Client: Which surface of the target does this binder cover?

Consultant: A largely hydrophobic patch of helices and strands on ATP synthase subunit delta from the Microgenomates group. Every structure and binding outcome here comes from computation, with nothing measured at the bench.

Client: Here is the target sequence: MKRKIIKKLAKKSFTKDKIDEKKVNMISNLLNKSDLKVYIKDLKNINSEKIVTVTVASEDGVDELNAYFRKVYPNKKIVVNTDPELINGVRVVDSNNEYEFSLKSFMEDAFKLTND

And the starting minibinder, with three helices: SEEEKEERRRLLKIVLGILEVAKNPVLRALYIFQAGRQGIPEEEAEKLLKKFLEAAEKKMAELEAQQ

Co-folded model of the target and the binder:
Amino acid sequence: MKRKIIKKLAKKSFTKDKIDEKKVNMISNLLNKSDLKVYIKDLKNINSEKIVTVTVASEDGVDELNAYFRKVYPNKKIVVNTDPELINGVRVVDSNNEYEFSLKSFMEDAFKLTND
Amino acid sequence: SEEEKEERRRLLKIVLGILEVAKNPVLRALYIFQAGRQGIPEEEAEKLLKKFLEAAEKKMAELEAQQ
């Protein structure tokens, strides 16, 4: 079945958890249009499964953040970015899921319930 | 009144936020990490989250009874 072969080709297109562009170009030239579409989708899915992107407001504490997320995601590569507009927040992208969290906002809201 | 409706919406939003942090492993990890950066040890942050969750569950029941 072509579907299983295409998935296998997509998996083999990675060298040490990174896309090997030389292999991608070679395989892409051998596939017709419909098979290429499936192959590209499989590449994207495999790549997103291997990476967790963490965005922080500043580089302060990045090493601690990296170490902590390696515990949460021991089998994935952690990529840390900065975005000053986040202001005390953290954004995490894991595959198709996106999370955003601010401790200050969370604590302020949560204490309202316990102080009532 | 409109003030009571707004307050009710705000409280529901807070309750749902707490429930999500307690149930979602990624959000829980973010909470623990950021609490640690503020000097709150993980064990204390976990106990505090449990208190927040209990309060959120109680408030949810109250809000449901008022509908």

The binder's Phe33 rests against the target's Glu64, Leu65 and Tyr68, while its Lys59 touches target Leu113 and forms a salt bridge with Asp116. Is binding impaired by leucine in place of Phe33 and arginine in place of Lys59?

Consultant: Yes, it's predicted to be impaired. Leu33 keeps only target Tyr68, and Arg59 grazes Leu113 without the salt bridge. Either loss could matter. The template, meaning the best design so far, on which each mutant is built, remains the starting sequence.

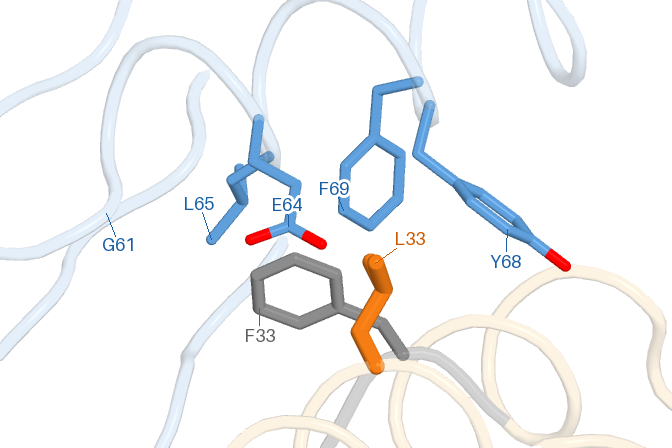
Leucine (orange) in place of binder Phe33 (gray), with target residues including Glu64, Leu65 and Tyr68 in blue. Dashes in these pictures mark polar contacts in a single prediction; the text counts only contacts that most of the models share.

Client: Good or bad for binding: alanine in place of that same Phe33, with phenylalanine in place of Ala56, which brushes target Leu113?

Consultant: Very bad, in the prediction. The binder can't be placed reliably, so there are no new contacts to read. Removing a ring may leave a gap, and adding one elsewhere may cause crowding.

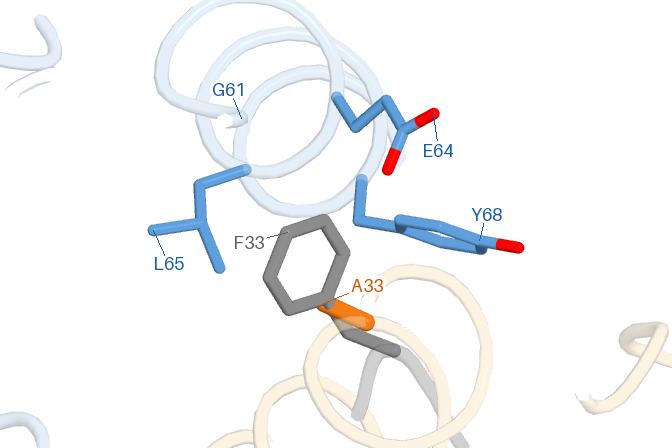
Alanine in place of binder Phe33, with target Glu64, Leu65 and Tyr68.

Client: The binder's Val21 lies against target Phe101 and Phe106. Is tyrosine in place of Val21 a gain or a loss, in your view?

Consultant: Seemingly a loss in predicted binding. Tyrosine meets the same rings, but binder Gln34 loses its hydrogen bond to the backbone of target Leu103. The extra bulk may shift the binder without finding new partners.

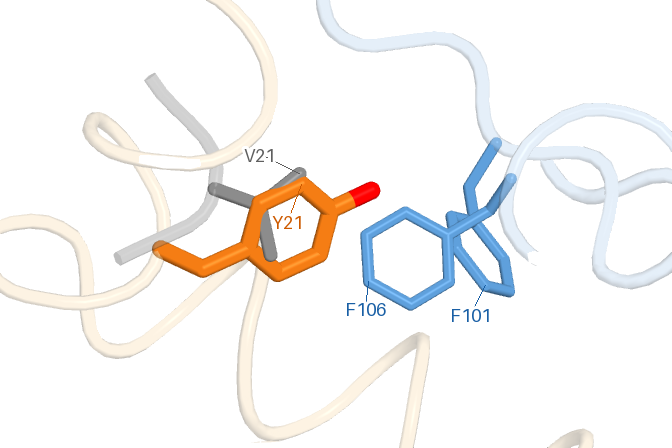
Tyrosine in place of binder Val21, with target Phe101 and Phe106.

Client: Binder Leu30 touches the target's Phe69, Val90, Val92 and Phe101. Gln34, besides that hydrogen bond, touches target Val90, Phe101 and Leu103. Do methionine in place of Leu30 and leucine in place of Gln34 push affinity up or down?

Consultant: Up, as modelled, and this mutant becomes the template. Met30 adds target Tyr99 and Glu100, while Leu34 adds Gly89 and gives up the hydrogen bond. Binder Arg37 also loses a salt bridge to target Asp60. Better nonpolar coverage of the strands may outweigh those losses, though the credit can't be divided between the replacements.

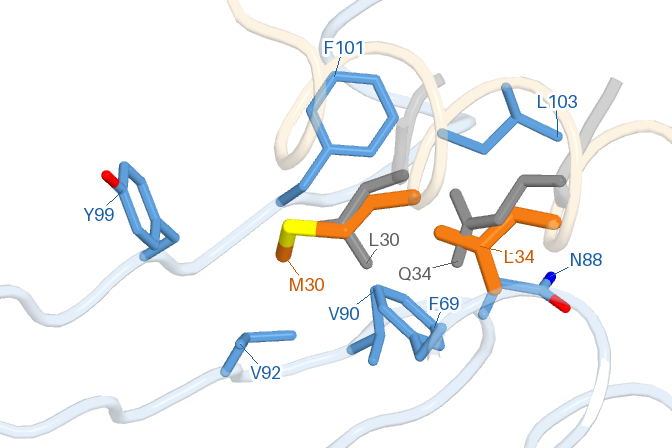
Methionine and leucine in place of binder Leu30 and Gln34, with target Val90, Val92, Tyr99, Phe101 and Leu103.

Client: Binder Ile14 sits on target Asp109 and Leu113. Is binding impaired by tyrosine in place of Ile14, together with leucine in place of Val21 at the target's phenylalanines?

Consultant: Yes, the computed impairment is large. Leu21 keeps valine's partners, but Tyr14 loses target Leu113, and binder Leu48 and Leu49 come off target Phe111 and Phe106, respectively. Larger side chains on the first helix may unsettle the third.

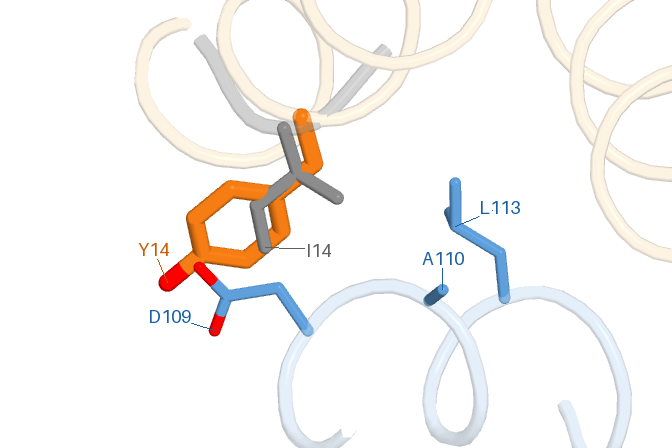
Tyrosine in place of binder Ile14, with target Asp109, Ala110 and Leu113.

Client: Binder Pro25 only skims target Val72, and Lys59 meets target Leu113 and Asp116. Good or bad: alanine in place of Pro25 and glutamine in place of Lys59?

Consultant: Bad for predicted binding. Ala25 stays just as marginal. Gln59 keeps Leu113 but, being uncharged, cannot make the salt bridge, and binder Gln38 leaves target Leu103. The cause could be the lost charge or the lost rigidity of proline.

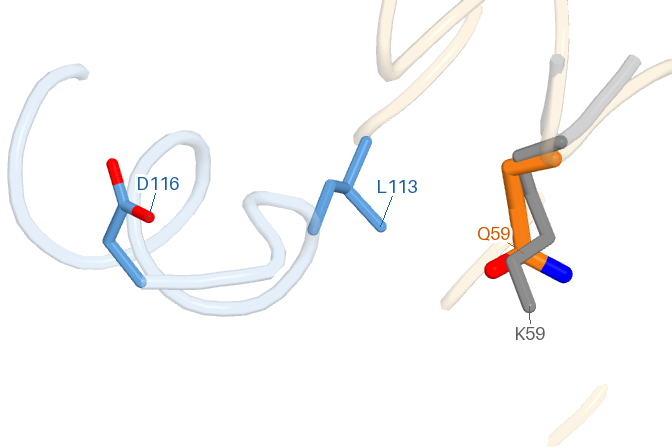
Glutamine in place of binder Lys59, with target Leu113 and Asp116.

Client: In this template, Phe33 rests only on target Leu65. Would you call tyrosine in place of Phe33 a gain or a loss?

Consultant: A predicted gain, and it joins the template. Tyr33 reaches target Val56, Gly61, Leu65, Tyr68 and Val90, and hydrogen-bonds to the backbone of Asp60. Binder Arg37 gains contact with target Gly61 and a salt bridge with Glu64. The only addition is a hydroxyl, which probably anchors the ring where it packs well.

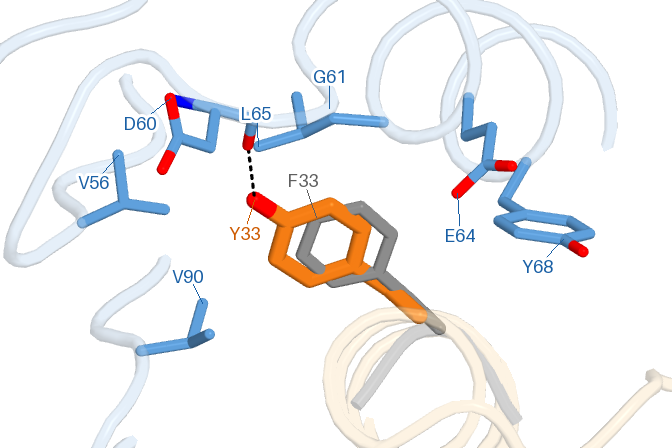
Tyrosine in place of binder Phe33, with target Val56, Asp60, Leu65, Tyr68 and Val90.

Client: Binder Phe52 lies among target Phe106, Met107, Ala110, Phe111 and Thr114. Does affinity go up or down with glutamate in place of Phe52 and phenylalanine in place of that hydrogen-bonded Tyr33?

Consultant: Sharply down, by the prediction. Glu52 retains only target Ala110. Phe33 loses the hydrogen bond along with target Gly61 and Val90, and binder Arg37 loses its new contacts. Removing the hydroxyl likely costs something, and a charge in hydrophobic surroundings may cost more.

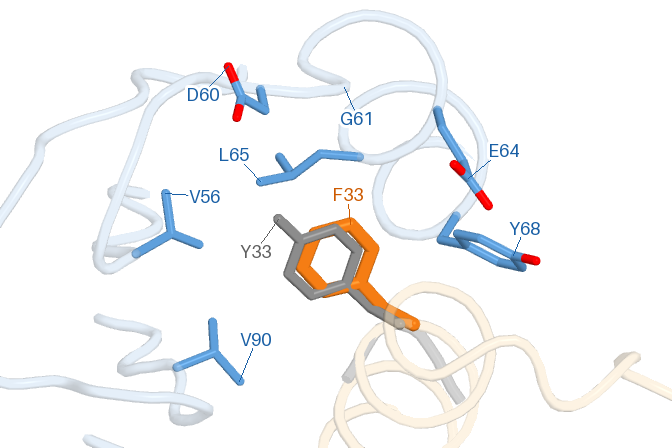
Phenylalanine in place of binder Tyr33, with target Val56, Asp60, Leu65 and Tyr68.

Client: Binder Met30 stretches across the target's strands to Tyr99 and Glu100. Is binding impaired by leucine in place of Met30 alone?

Consultant: Yes, modelled binding is impaired. Leucine misses Tyr99 and Glu100, and binder Tyr33, Leu34 and Arg37 lose target Val56, Gly89 and Gly61, respectively. Its branched shape may keep the neighbouring residues from settling in.

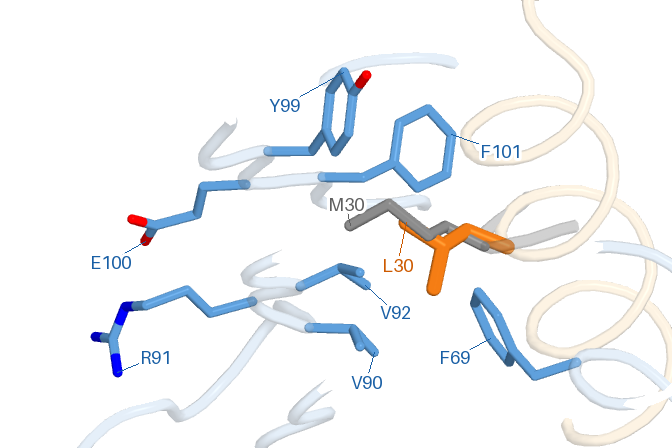
Leucine in place of binder Met30, with target Val90, Val92, Tyr99, Glu100 and Phe101.

Client: Binder Gly17 hardly reaches target Phe106, while Tyr31 contacts target Phe101, Leu103 and Phe106. Good or bad: asparagine in place of Gly17 and phenylalanine in place of Tyr31?

Consultant: Neither good nor bad for computed binding, so the template stands. Asn17 remains at the fringe, and Phe31 keeps its partners and adds target Met107. This hydroxyl appears dispensable.

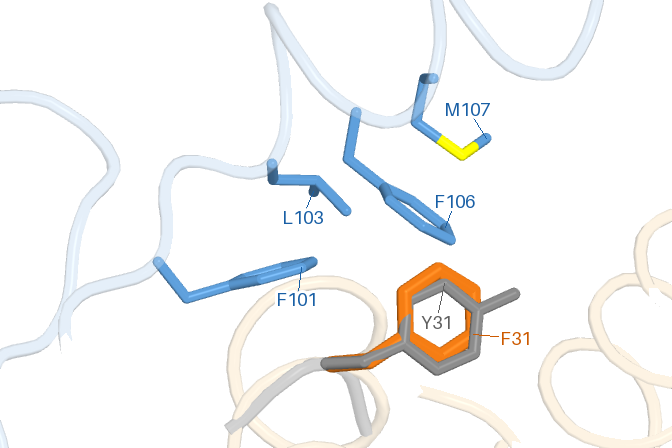
Phenylalanine in place of binder Tyr31, with target Phe101, Leu103, Phe106 and Met107.

Client: Take leucine in place of Met30, on the target's strands, plus glutamine in place of Tyr33, which bonds to target Asp60. Is that mutant a gain or a loss?

Consultant: Seemingly a heavy loss in predicted binding. Leu30 again misses target Tyr99 and Glu100, and Gln33 touches only Leu65, with no hydrogen bond. Leucine alone does less harm, which suggests that a flexible polar side chain can't stand in for the tyrosine ring.

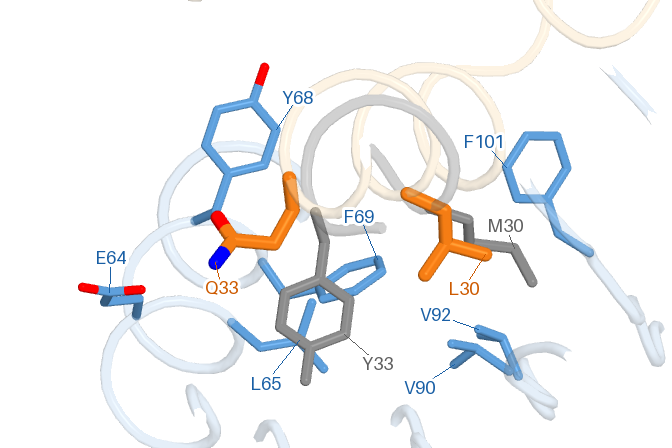
Leucine and glutamine in place of binder Met30 and Tyr33, with target Leu65, Tyr68, Phe69, Val90 and Phe101.

Client: I'd welcome your opinion on whether tryptophan in place of Gly17, at the edge of target Phe106, pushes affinity up or down.

Consultant: Neither direction, it seems from the prediction, and it isn't kept. Trp17 settles on target Phe101 and Phe106, and contacts appear elsewhere, though binder Tyr33 loses target Gly61. Extra contact need not bring a benefit.

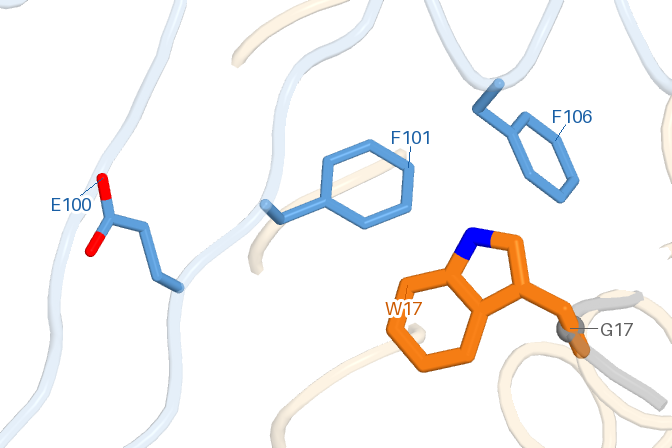
Tryptophan in place of binder Gly17, with target Glu100, Phe101 and Phe106.

Client: Binder Leu48 touches target Met107, and Tyr33 has its pocket by target Asp60. Is binding impaired by histidine in place of Tyr33 and phenylalanine in place of Leu48?

Consultant: Yes, it's expected to be severely impaired. His33 keeps only target Leu65 and Tyr68, Phe48 trades Met107 for Phe111, and binder Arg37 loses its bridge to target Glu64. Histidine may be too short for tyrosine's hydrogen bond, though Phe48 could share the blame.

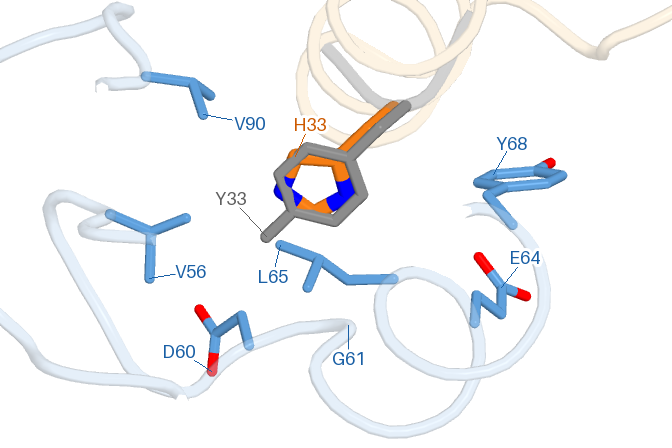
Histidine in place of binder Tyr33, with target Asp60, Glu64, Leu65 and Tyr68.

Client: Binder Val26 nestles against target Tyr73, Val92 and Tyr99. Good or bad: alanine in place of Val26?

Consultant: Bad, as modelled. Alanine no longer reaches Val92, and binder Arg37 switches its salt bridge from target Glu64 to Asp60. The smaller side chain probably leaves a hydrophobic hollow underfilled.

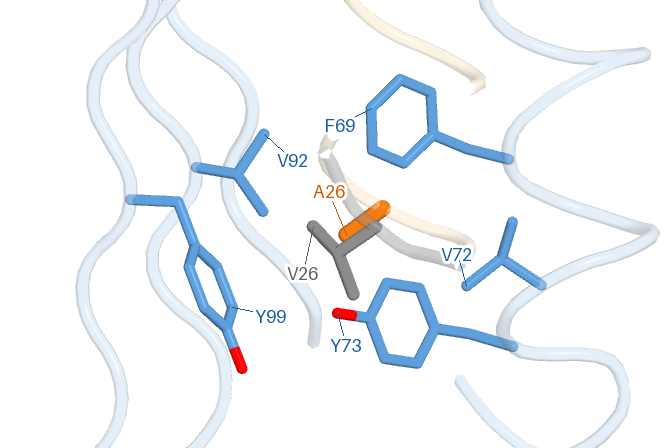
Alanine in place of binder Val26, with target Tyr73, Val92 and Tyr99.

Client: Binder Met30 has its broad contact with the strands, while Ala35 scarcely meets target Leu103. Is the mutant with alanine in place of Met30 and methionine in place of Ala35 a gain or a loss?

Consultant: Seemingly a gain in computed binding, and both replacements enter the template. Ala30 keeps only target Val90 and Phe101, but Met35 now lies against Leu103. Binder Leu34 reaches target Asn88, and binder Gln38 hydrogen-bonds to it. Perhaps moving bulk along the helix lets it seat better, though neither replacement is tested alone.

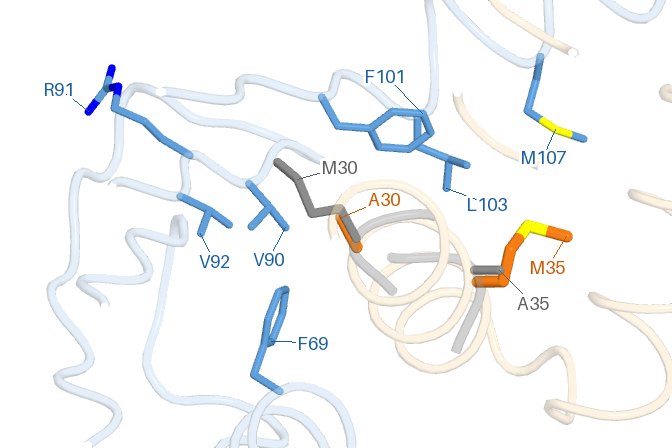
Alanine and methionine in place of binder Met30 and Ala35, with target Val90, Phe101 and Leu103.

Client: Binder Glu42 touches target Tyr68, and Phe52 covers the target helix from Phe106 to Thr114. Do lysine in place of Glu42 and alanine in place of Phe52 push affinity up or down?

Consultant: Predicted affinity hardly moves, so the template stays. Lys42 sits near the like charge of target Lys71, and Ala52 merely brushes Phe106 and Ala110. New contacts from the binder's first helix, including a salt bridge from Glu7 to target Lys112, may compensate, but the contacts don't fully explain the tolerance.

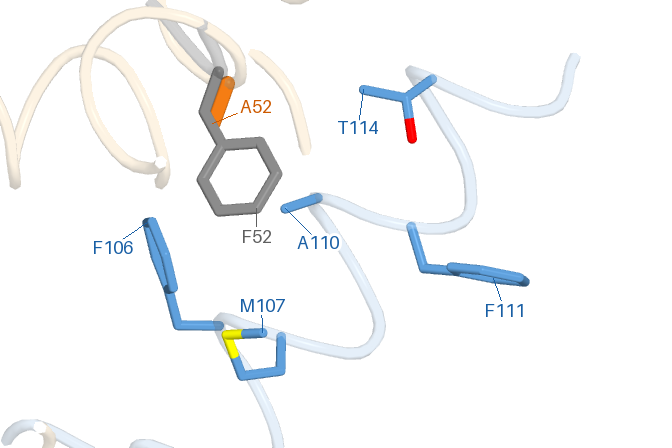
Alanine in place of binder Phe52, with target Phe106, Met107, Ala110, Phe111 and Thr114.

Client: Which design comes out best overall?

Consultant: The one carrying Ala30, Tyr33, Leu34 and Met35, all on the second helix. Its predicted binding is far better than the starting design's, and its interface is modelled with confidence.

Its sequence is: SEEEKEERRRLLKIVLGILEVAKNPVLRAAYIYLMGRQGIPEEEAEKLLKKFLEAAEKKMAELEAQQ

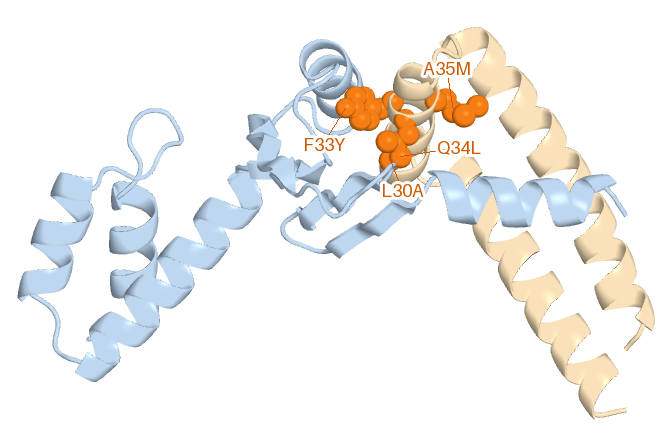
The whole final complex, with the target pale blue, the binder pale orange and the side chains that differ from the start as orange spheres.

Client: So what does this target want from a binder?

Consultant: The predictions favor a mostly hydrophobic second helix with well-placed polar contacts. The clearest preference is tyrosine at binder position 33, its ring against target Leu65 and Tyr68 and its hydroxyl reaching the backbone of Asp60. They also favor valine over alanine at 26, and leucine at 34 in the company of alanine at 30 and methionine at 35. With alanine at 35, methionine beats leucine at 30. Either tyrosine or phenylalanine seems to serve at 31.

On the flanks, they favor keeping the binder's aliphatic Ile14 and Val21 against target Leu113, Phe101 and Phe106, and perhaps Lys59, whose replacements are only tested in pairs. Binder position 17 is tolerant, and Phe52 can give way to alanine, at least alongside Lys42. The changes to avoid, by these predictions, are replacing Tyr33, shrinking Val26, enlarging Val21 and, less certainly, putting a negative charge at 52 against the target's hydrophobic helix.